The target was PurS, a subunit of phosphoribosylformylglycinamidine synthase, with the sequence: MKAHVYVTLKRTVLDAQGQTVADALRRMNYKGVADVRQGKYFLLTLDATAAADPTAAEAEVNRIAREILVNPVIEEYSFRLEP

The starting binder was a 126-residue nanobody, numbered here sequentially along the chain and not by an antibody scheme: EVQLVESGGGVVQPGGSLRLSCAASGFTLSDNNMYWYRQAAGIERELIASILTDGSTYYVDSVKGRFTISRDNSENTMYLQMNSLRAEDTGLYYCAKIKSSSWYTSNDDLSVKLVWGQGTLVTVSS

Predicted complex (target, then binder):
């Protein structure tokens, strides 16, 4: 079972990398992009014992994301579980 | 459309046996971790058995040794063989899988998203 974890800065936090990319897109005449936000991606491979209980698997991925993968002061996260 | 359909429930005496079936459509059953849950009156659904994509099986203590989960990939169907049935096994039995389009966020309800069948009723009574 795999979990896909996406981590970004909170909307209220300046994303200097995202702004740099947005500025580059404007200079290159790409239209229709209002903003760019850059983030981190983590692919977690869960073992069979974690996969055996989908409620426990969700809770464990959420705990890892919250406690290890993000700085909760400046970042937020989302994830999905592969079935 | 992803669908799960349970069948095989019925009324059985204590010590008896039943085999439940879970017919899957809209996805390949062997590519998904699959689960059996049950729900007795007045309580939440509880996980009782799992079969993983690699064929590994897991059981909760209350059914271990009495229930066997299996699948037939050619029929896209999962089974639960229930032996030595007890009155406490009475309930509605569901098969389930993780919903593949579900997202979880730091700000949302973090309950796991599952696809369920309609359930099949098992009644164990003398």
């Amino acid at each position: 079972m795999k979990a896909h974890v996406y981590v970004t800065l909170k909307r209220t936090v300046l994303d200097a990398q995202g702004q740099t990319v947005a500025d580059a897109l404007r200079r290159m005449n790409y239209k229709g992009v209002a903003d760019v936000r850059q983030g981190k991606y983590f692919l977690l491979t869960l073992d069979a014992t974690a996969a055996a209980d989908p409620t426990a698997a969700e809770a464990e991925v959420n705990r890892i994301a919250r406690e290890i993968l993000v700085n909760p002061v400046i970042e937020e996260y989302s994830f999905r579980l592969e079935p | 459309e992803v669908q799960l359909v349970e069948s095989g429930g019925g009324v059985v005496q204590p010590g008896g046996s039943l085999r439940l079936s879970c017919a899957a459509s809209g996805f390949t059953l062997s590519d998904n971790n699959m689960y059996w849950y049950r729900q007795a009156a007045g309580i939440e659904r509880e996980l009782i058995a799992s079969i993983l994509t690699d064929g590994s099986t897991y059981y909760v203590d209350s059914v271990k040794g009495r229930f066997t989960i299996s699948r037939d990939n050619s029929e896209n169907t999962m089974y639960l063989q229930m032996n030595s049935l007890r009155a406490e096994d009475t309930g509605l039995y569901y098969c389930a899988k993780i919903k593949s389009s579900s997202w979880y966020t730091s700000n949302d309800d973090l309950s796991v998203k599952l696809v369920w069948g309609q359930g099949t009723l098992v009644t164990v009574s003398s």

The site combined a largely helical stretch of the target, from A48 to E58, with the strand from E76 to L81, the terminal P83 and the nearby M1 and Y6. The binder's CDR2 lay against target A48, A51 and A52, while CDR1 reached A51, P54 and P83. CDR3 ran along the strand, making backbone hydrogen bonds with target Y77 and F79, and also covered P54, T55 and E58. All structures and effects described here came from computation, and none was measured in an experiment.

The first variant, T105S in CDR3, left the modelled interaction about as strong as in the starting design. Threonine only grazed target Y77 and S78, and serine did the same, so the methyl group that distinguishes them apparently contributed little. The starting design remained the running best.

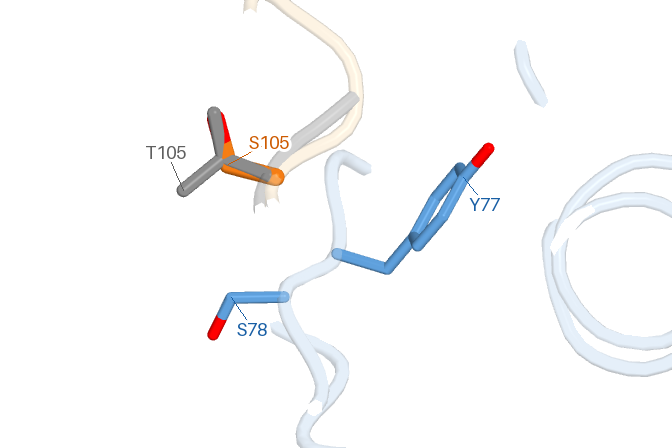
Binder T105S beside target Y77 and S78, with the old side chain in gray, the new one in orange and target residues in blue. These views use one predicted model apiece and draw its polar contacts as dashes; only those that persist from model to model count as bonds in the text.

Combining S50V and Y58W in CDR2 with W103V in CDR3 was predicted to diminish binding sharply. Binder S50 had donated a hydrogen bond to the backbone of target A52, Y58 had rested on A48 and A52, and W103 had covered Y6, F79 and R80. The variant could not be placed reliably on the target. Losing a hydroxyl and a broad aromatic surface could both be costly, but no single substitution could be blamed.

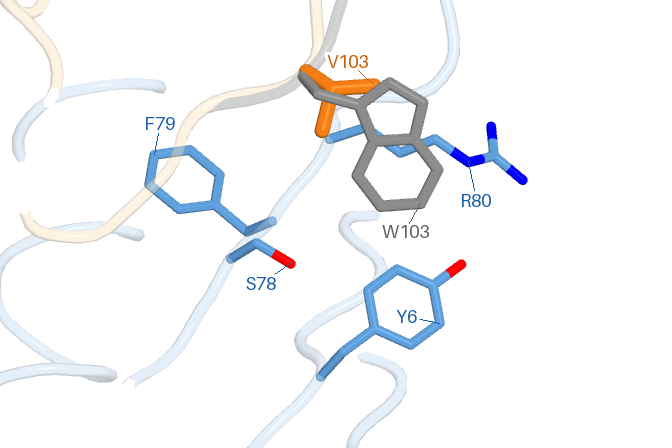
Binder W103V with target Y6, S78, F79 and R80.

With L110P in CDR3, the modelled interaction got weaker. The leucine had lain against target N62, and the proline variant gave no dependable structure of the complex. Proline restricts the backbone and lacks an amide hydrogen, so it may have disturbed the shape of the loop.

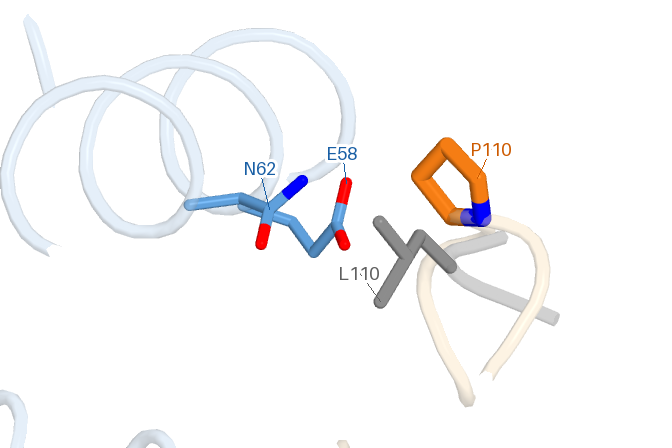
Binder L110P near target E58 and N62.

S106W, also in CDR3, diminished predicted binding. The serine had sat against target Y77, and their backbones had been hydrogen bonded. Where the tryptophan would lie was uncertain, but two main chains held that close probably leave little space for an indole ring.

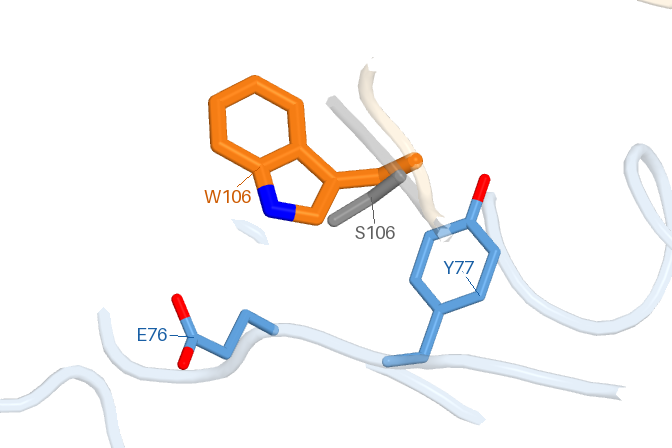
Binder S106W alongside target E76 and Y77.

In CDR1, N32L made the modelled interaction weaker. The asparagine had contacted target P83, and no trustworthy arrangement emerged with leucine. The two side chains are similar in size, which suggests that the polar amide suited this position, perhaps by staying solvated or supporting the loop.

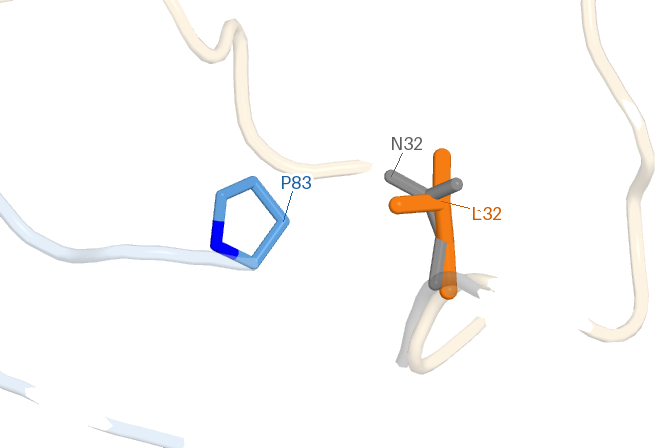
Binder N32L next to target P83.

The neighbouring substitution N33W was predicted to diminish binding as well. Binder N33 had leaned on target P83 and shared a backbone hydrogen bond with it. Tryptophan could in principle keep such a bond, so its bulk was the likelier difficulty, although the complex was too uncertain to show this.

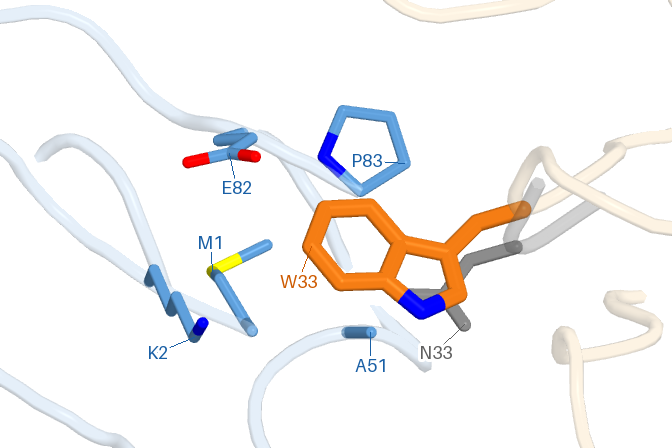
Binder N33W among target M1, K2, A51, E82 and P83.

L52F in CDR2 made the modelled interaction much weaker. Leucine had fitted against target A48 and A51, whereas the phenylalanine variant had no well-defined binding mode. Alanines on a helix have no flexible side chains to move aside, so a larger, rigid ring may have forced the surfaces apart.

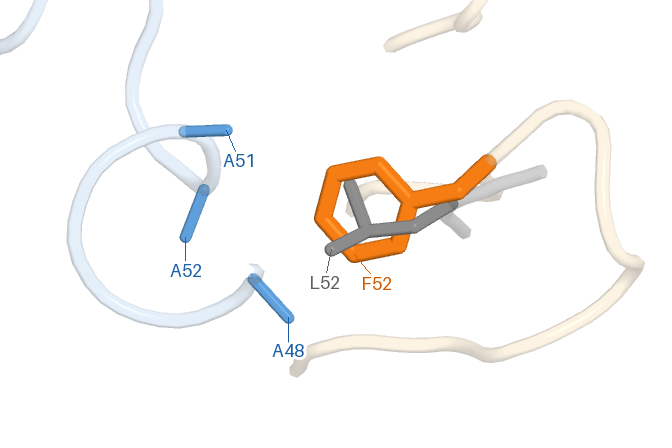
Binder L52F facing target A48, A51 and A52.

Predicted binding was essentially unchanged by V112I in CDR3. Both valine and isoleucine sat against target P54, T55 and E58. The patch seemed to accept a slightly longer branched side chain without rewarding the extra carbon, and the substitution was not kept.

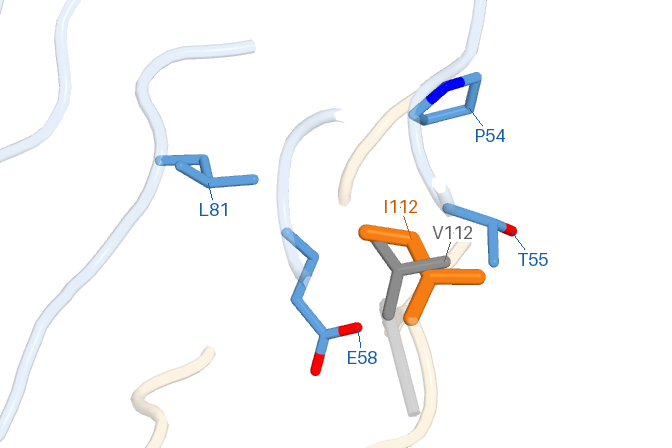
Binder V112I with target P54, T55, E58 and L81.

Y58M in CDR2 also left the modelled interaction about level. Tyrosine had reached target A48 and A52, while methionine kept only A52, and binder Y35 picked up a contact with that same alanine. The changes may have offset each other, and an aromatic ring did not appear essential here. The running best retained Y58.

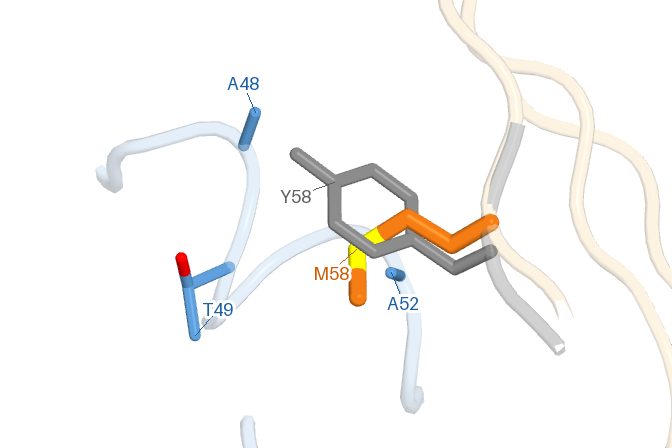
Binder Y58M beside target A48, T49 and A52.

The CDR3 substitution S102D was predicted to diminish binding. Serine had only brushed target F79 and R80, and the aspartate variant could not be positioned with confidence. Such marginal contacts did not explain the loss.

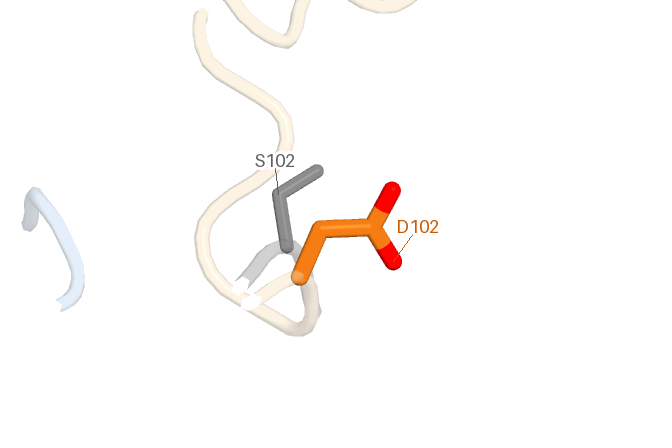
Binder S102D, with no target residue close enough to be drawn.

When the binder carried S106V, the modelled interaction got far weaker. No reliable complex showed what became of the serine's backbone pairing with target Y77. Valine is much smaller than tryptophan yet fared worse, so size alone was an unlikely explanation. Both substitutions removed a hydroxyl and added bulk, and valine's branch next to the backbone may have been especially awkward.

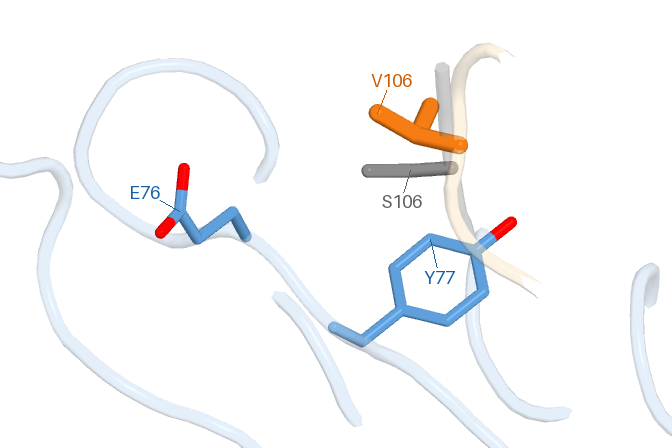
Binder S106V next to target E76 and Y77.

A variant joining Y35E in CDR1 to I98Y and L110H in CDR3 greatly diminished predicted binding. Binder Y35 had hydrogen bonded to the backbone of target A51 and rested on P54. Binder I98 had nestled among target M1, P54, L81 and P83, and L110 had met N62. The new contacts could not be established. A charge and a larger ring beside the nonpolar surface around target P54 were plausible causes, but the three effects could not be separated.

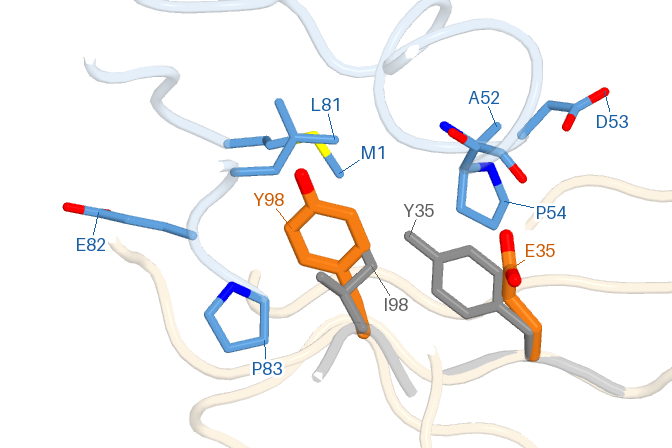
Binder I98Y and Y35E, laid onto the earlier design's pose, with target M1, A52, D53, P54, L81, E82 and P83.

With K99D in CDR3, the modelled interaction got stronger, and this variant became the running best. Neither lysine nor aspartate made a consistent contact with the target. Elsewhere, binder Y104 gained a contact with target L81, while binder I98 and S100 lost theirs with P83. The charge reversal may have acted indirectly, through loop conformation or overall electrostatics, but the contacts did not settle the cause.

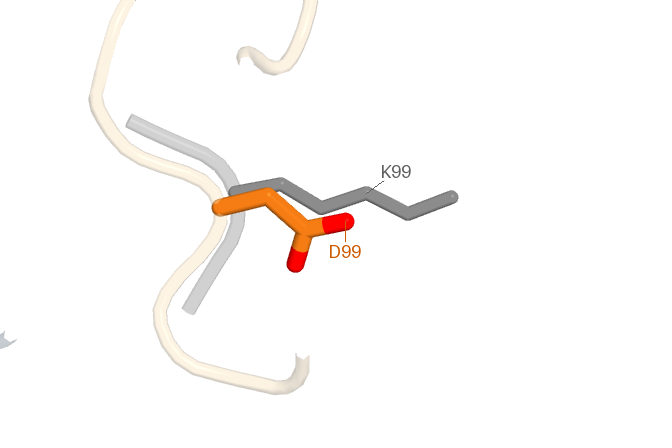
Binder K99D, with no target residue near enough to appear.

On that background, N33L in CDR1 made no appreciable difference to predicted binding. In the running best, the asparagine only skimmed target M1, A51 and P83, and leucine settled more fully against M1 and P83. The closer nonpolar contact brought no net benefit, so N33 stayed. Tolerance of leucine fitted the idea that tryptophan had been too large, though the backgrounds differed.

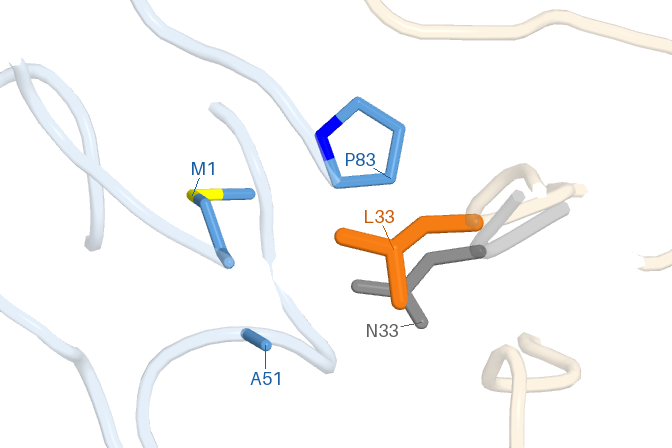
Binder N33L with target M1, A51 and P83.

The modelled interaction held steady with S50T in CDR2. Like serine, threonine lay against target A52 and hydrogen bonded to its backbone. The shared hydroxyl probably made the two interchangeable, and serine was retained.

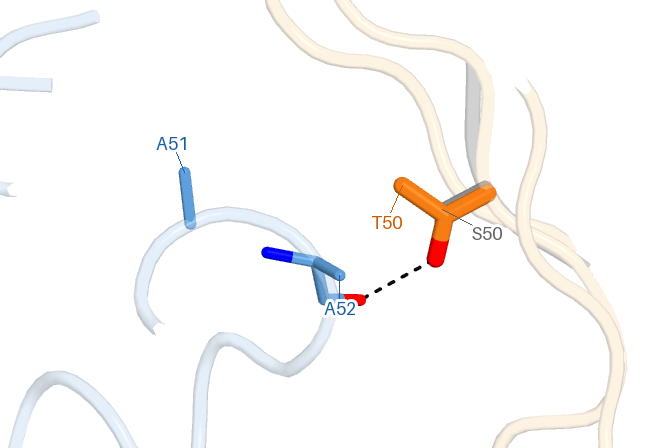
Binder S50T beside target A51 and A52.

V112Y in CDR3 was predicted to diminish binding substantially. Valine had touched target P54, T55 and E58, but tyrosine kept only T55. Binder Y104 lost its contact with target L81 while gaining a hydrogen bond to E58, and binder Y35 gained a contact with A52. Since isoleucine had been tolerated, the ring was probably too large to sit against the helix, and the new contacts did not compensate.

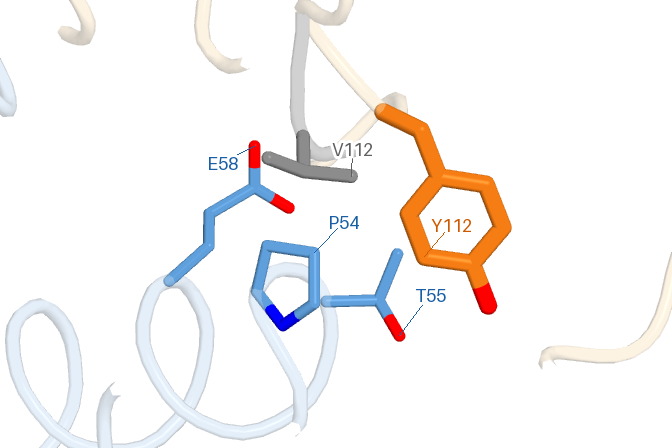
Binder V112Y facing target P54, T55 and E58.

L110Q in CDR3 was predicted to boost binding, and it joined K99D in the running best. Leucine's contact with target N62 disappeared, and glutamine made only glancing contact with E58, so added packing did not explain the gain. A polar side chain may be more comfortable at this rim of the interface. The result also suggested that proline's cost had come from something other than losing N62.

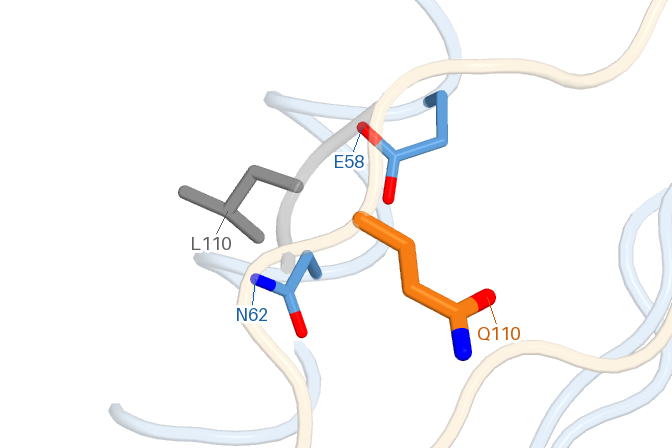
Binder L110Q near target E58 and N62.

Together, L52N and Y58F in CDR2 and S102N in CDR3 made the modelled interaction stronger, and all three were carried forward. Binder N52 kept leucine's contact with target A48 but gave up A51. Binder F58 spread across target A48, T49 and A52, where tyrosine in the running best had reached only A52. Binder N102, like serine, lightly touched target F79 and R80. A more compact residue at 52 may have let the ring settle onto the helix, but no variant isolated any of these substitutions.

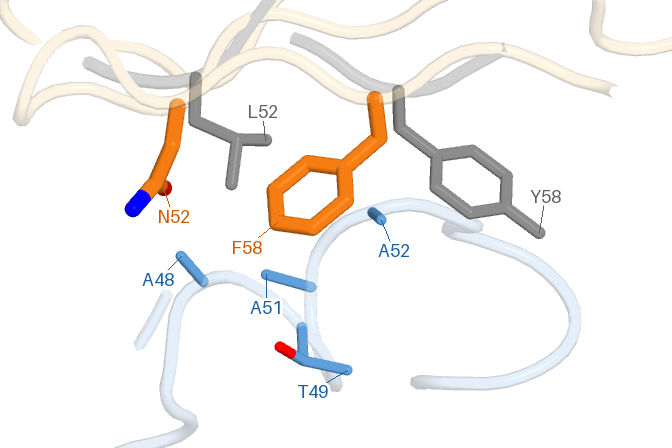
Binder L52N and Y58F with target A48, T49, A51 and A52.

S50L in CDR2 left the modelled interaction much weaker and was not adopted. Serine had been tucked against target A52, bonded to its backbone, and the leucine variant yielded no credible placement. Leucine's side chain cannot make that hydrogen bond and needs more room. Read alongside the neutral S50T and the poor variant containing S50V, this pointed to a need for a small side chain with a hydroxyl.

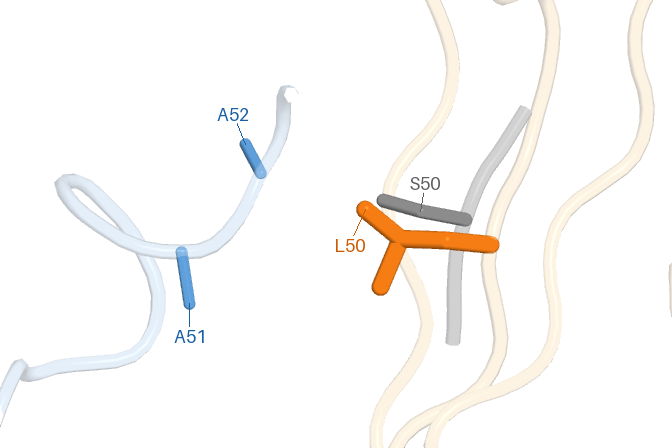
Binder S50L next to target A51 and A52.

The best design overall carried L52N, Y58F, K99D, S102N and L110Q. It was predicted to bind far more strongly than the starting design, with moderate confidence in the modelled interface. Its sequence was: EVQLVESGGGVVQPGGSLRLSCAASGFTLSDNNMYWYRQAAGIERELIASINTDGSTFYVDSVKGRFTISRDNSENTMYLQMNSLRAEDTGLYYCAKIDSSNWYTSNDDQSVKLVWGQGTLVTVSS

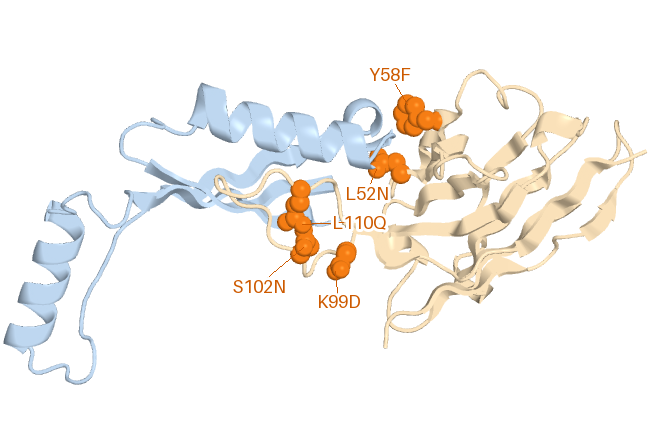
The whole final complex, with the target in pale blue, the binder in pale orange and the side chains that differ from the start as orange spheres.

Against the target's helical stretch, the predictions favored closely fitting side chains and hydrogen bonds to exposed backbone. Binder Y35 bonded to target A51, and serine or threonine at binder position 50 bonded to A52. N52 and F58 suited the surface around target A48, with the caveat that they were tested only together and with N102. Target P54 was surrounded by binder Y35, L47, I98, V112 and L114, and position 112 accepted either valine or isoleucine.

Along the target's strand, the favored design kept binder Y104 and S106 paired with the backbones of F79 and Y77, and the broad ring of binder W103 over target Y6 and S78 to R80. Serine was the best residue tried at 106. The case for Y35, L47, I98, W103, Y104 and L114 rested mainly on their contacts, since none was substituted alone. Away from the close contacts, the predictions favored aspartate at binder position 99 and glutamine at 110.

The substitutions to avoid, by these predictions, mostly added bulk or removed a hydroxyl where the binder already lay close to the target: leucine at 50, phenylalanine at 52, valine or tryptophan at 106, tyrosine at 112 and tryptophan at 33. Leucine at 32, aspartate at 102 and proline at 110 were also disfavored. Overall, the models preferred a binder with compact residues at the tight spots, aromatic rings over the broader surfaces and polar residues at the rim.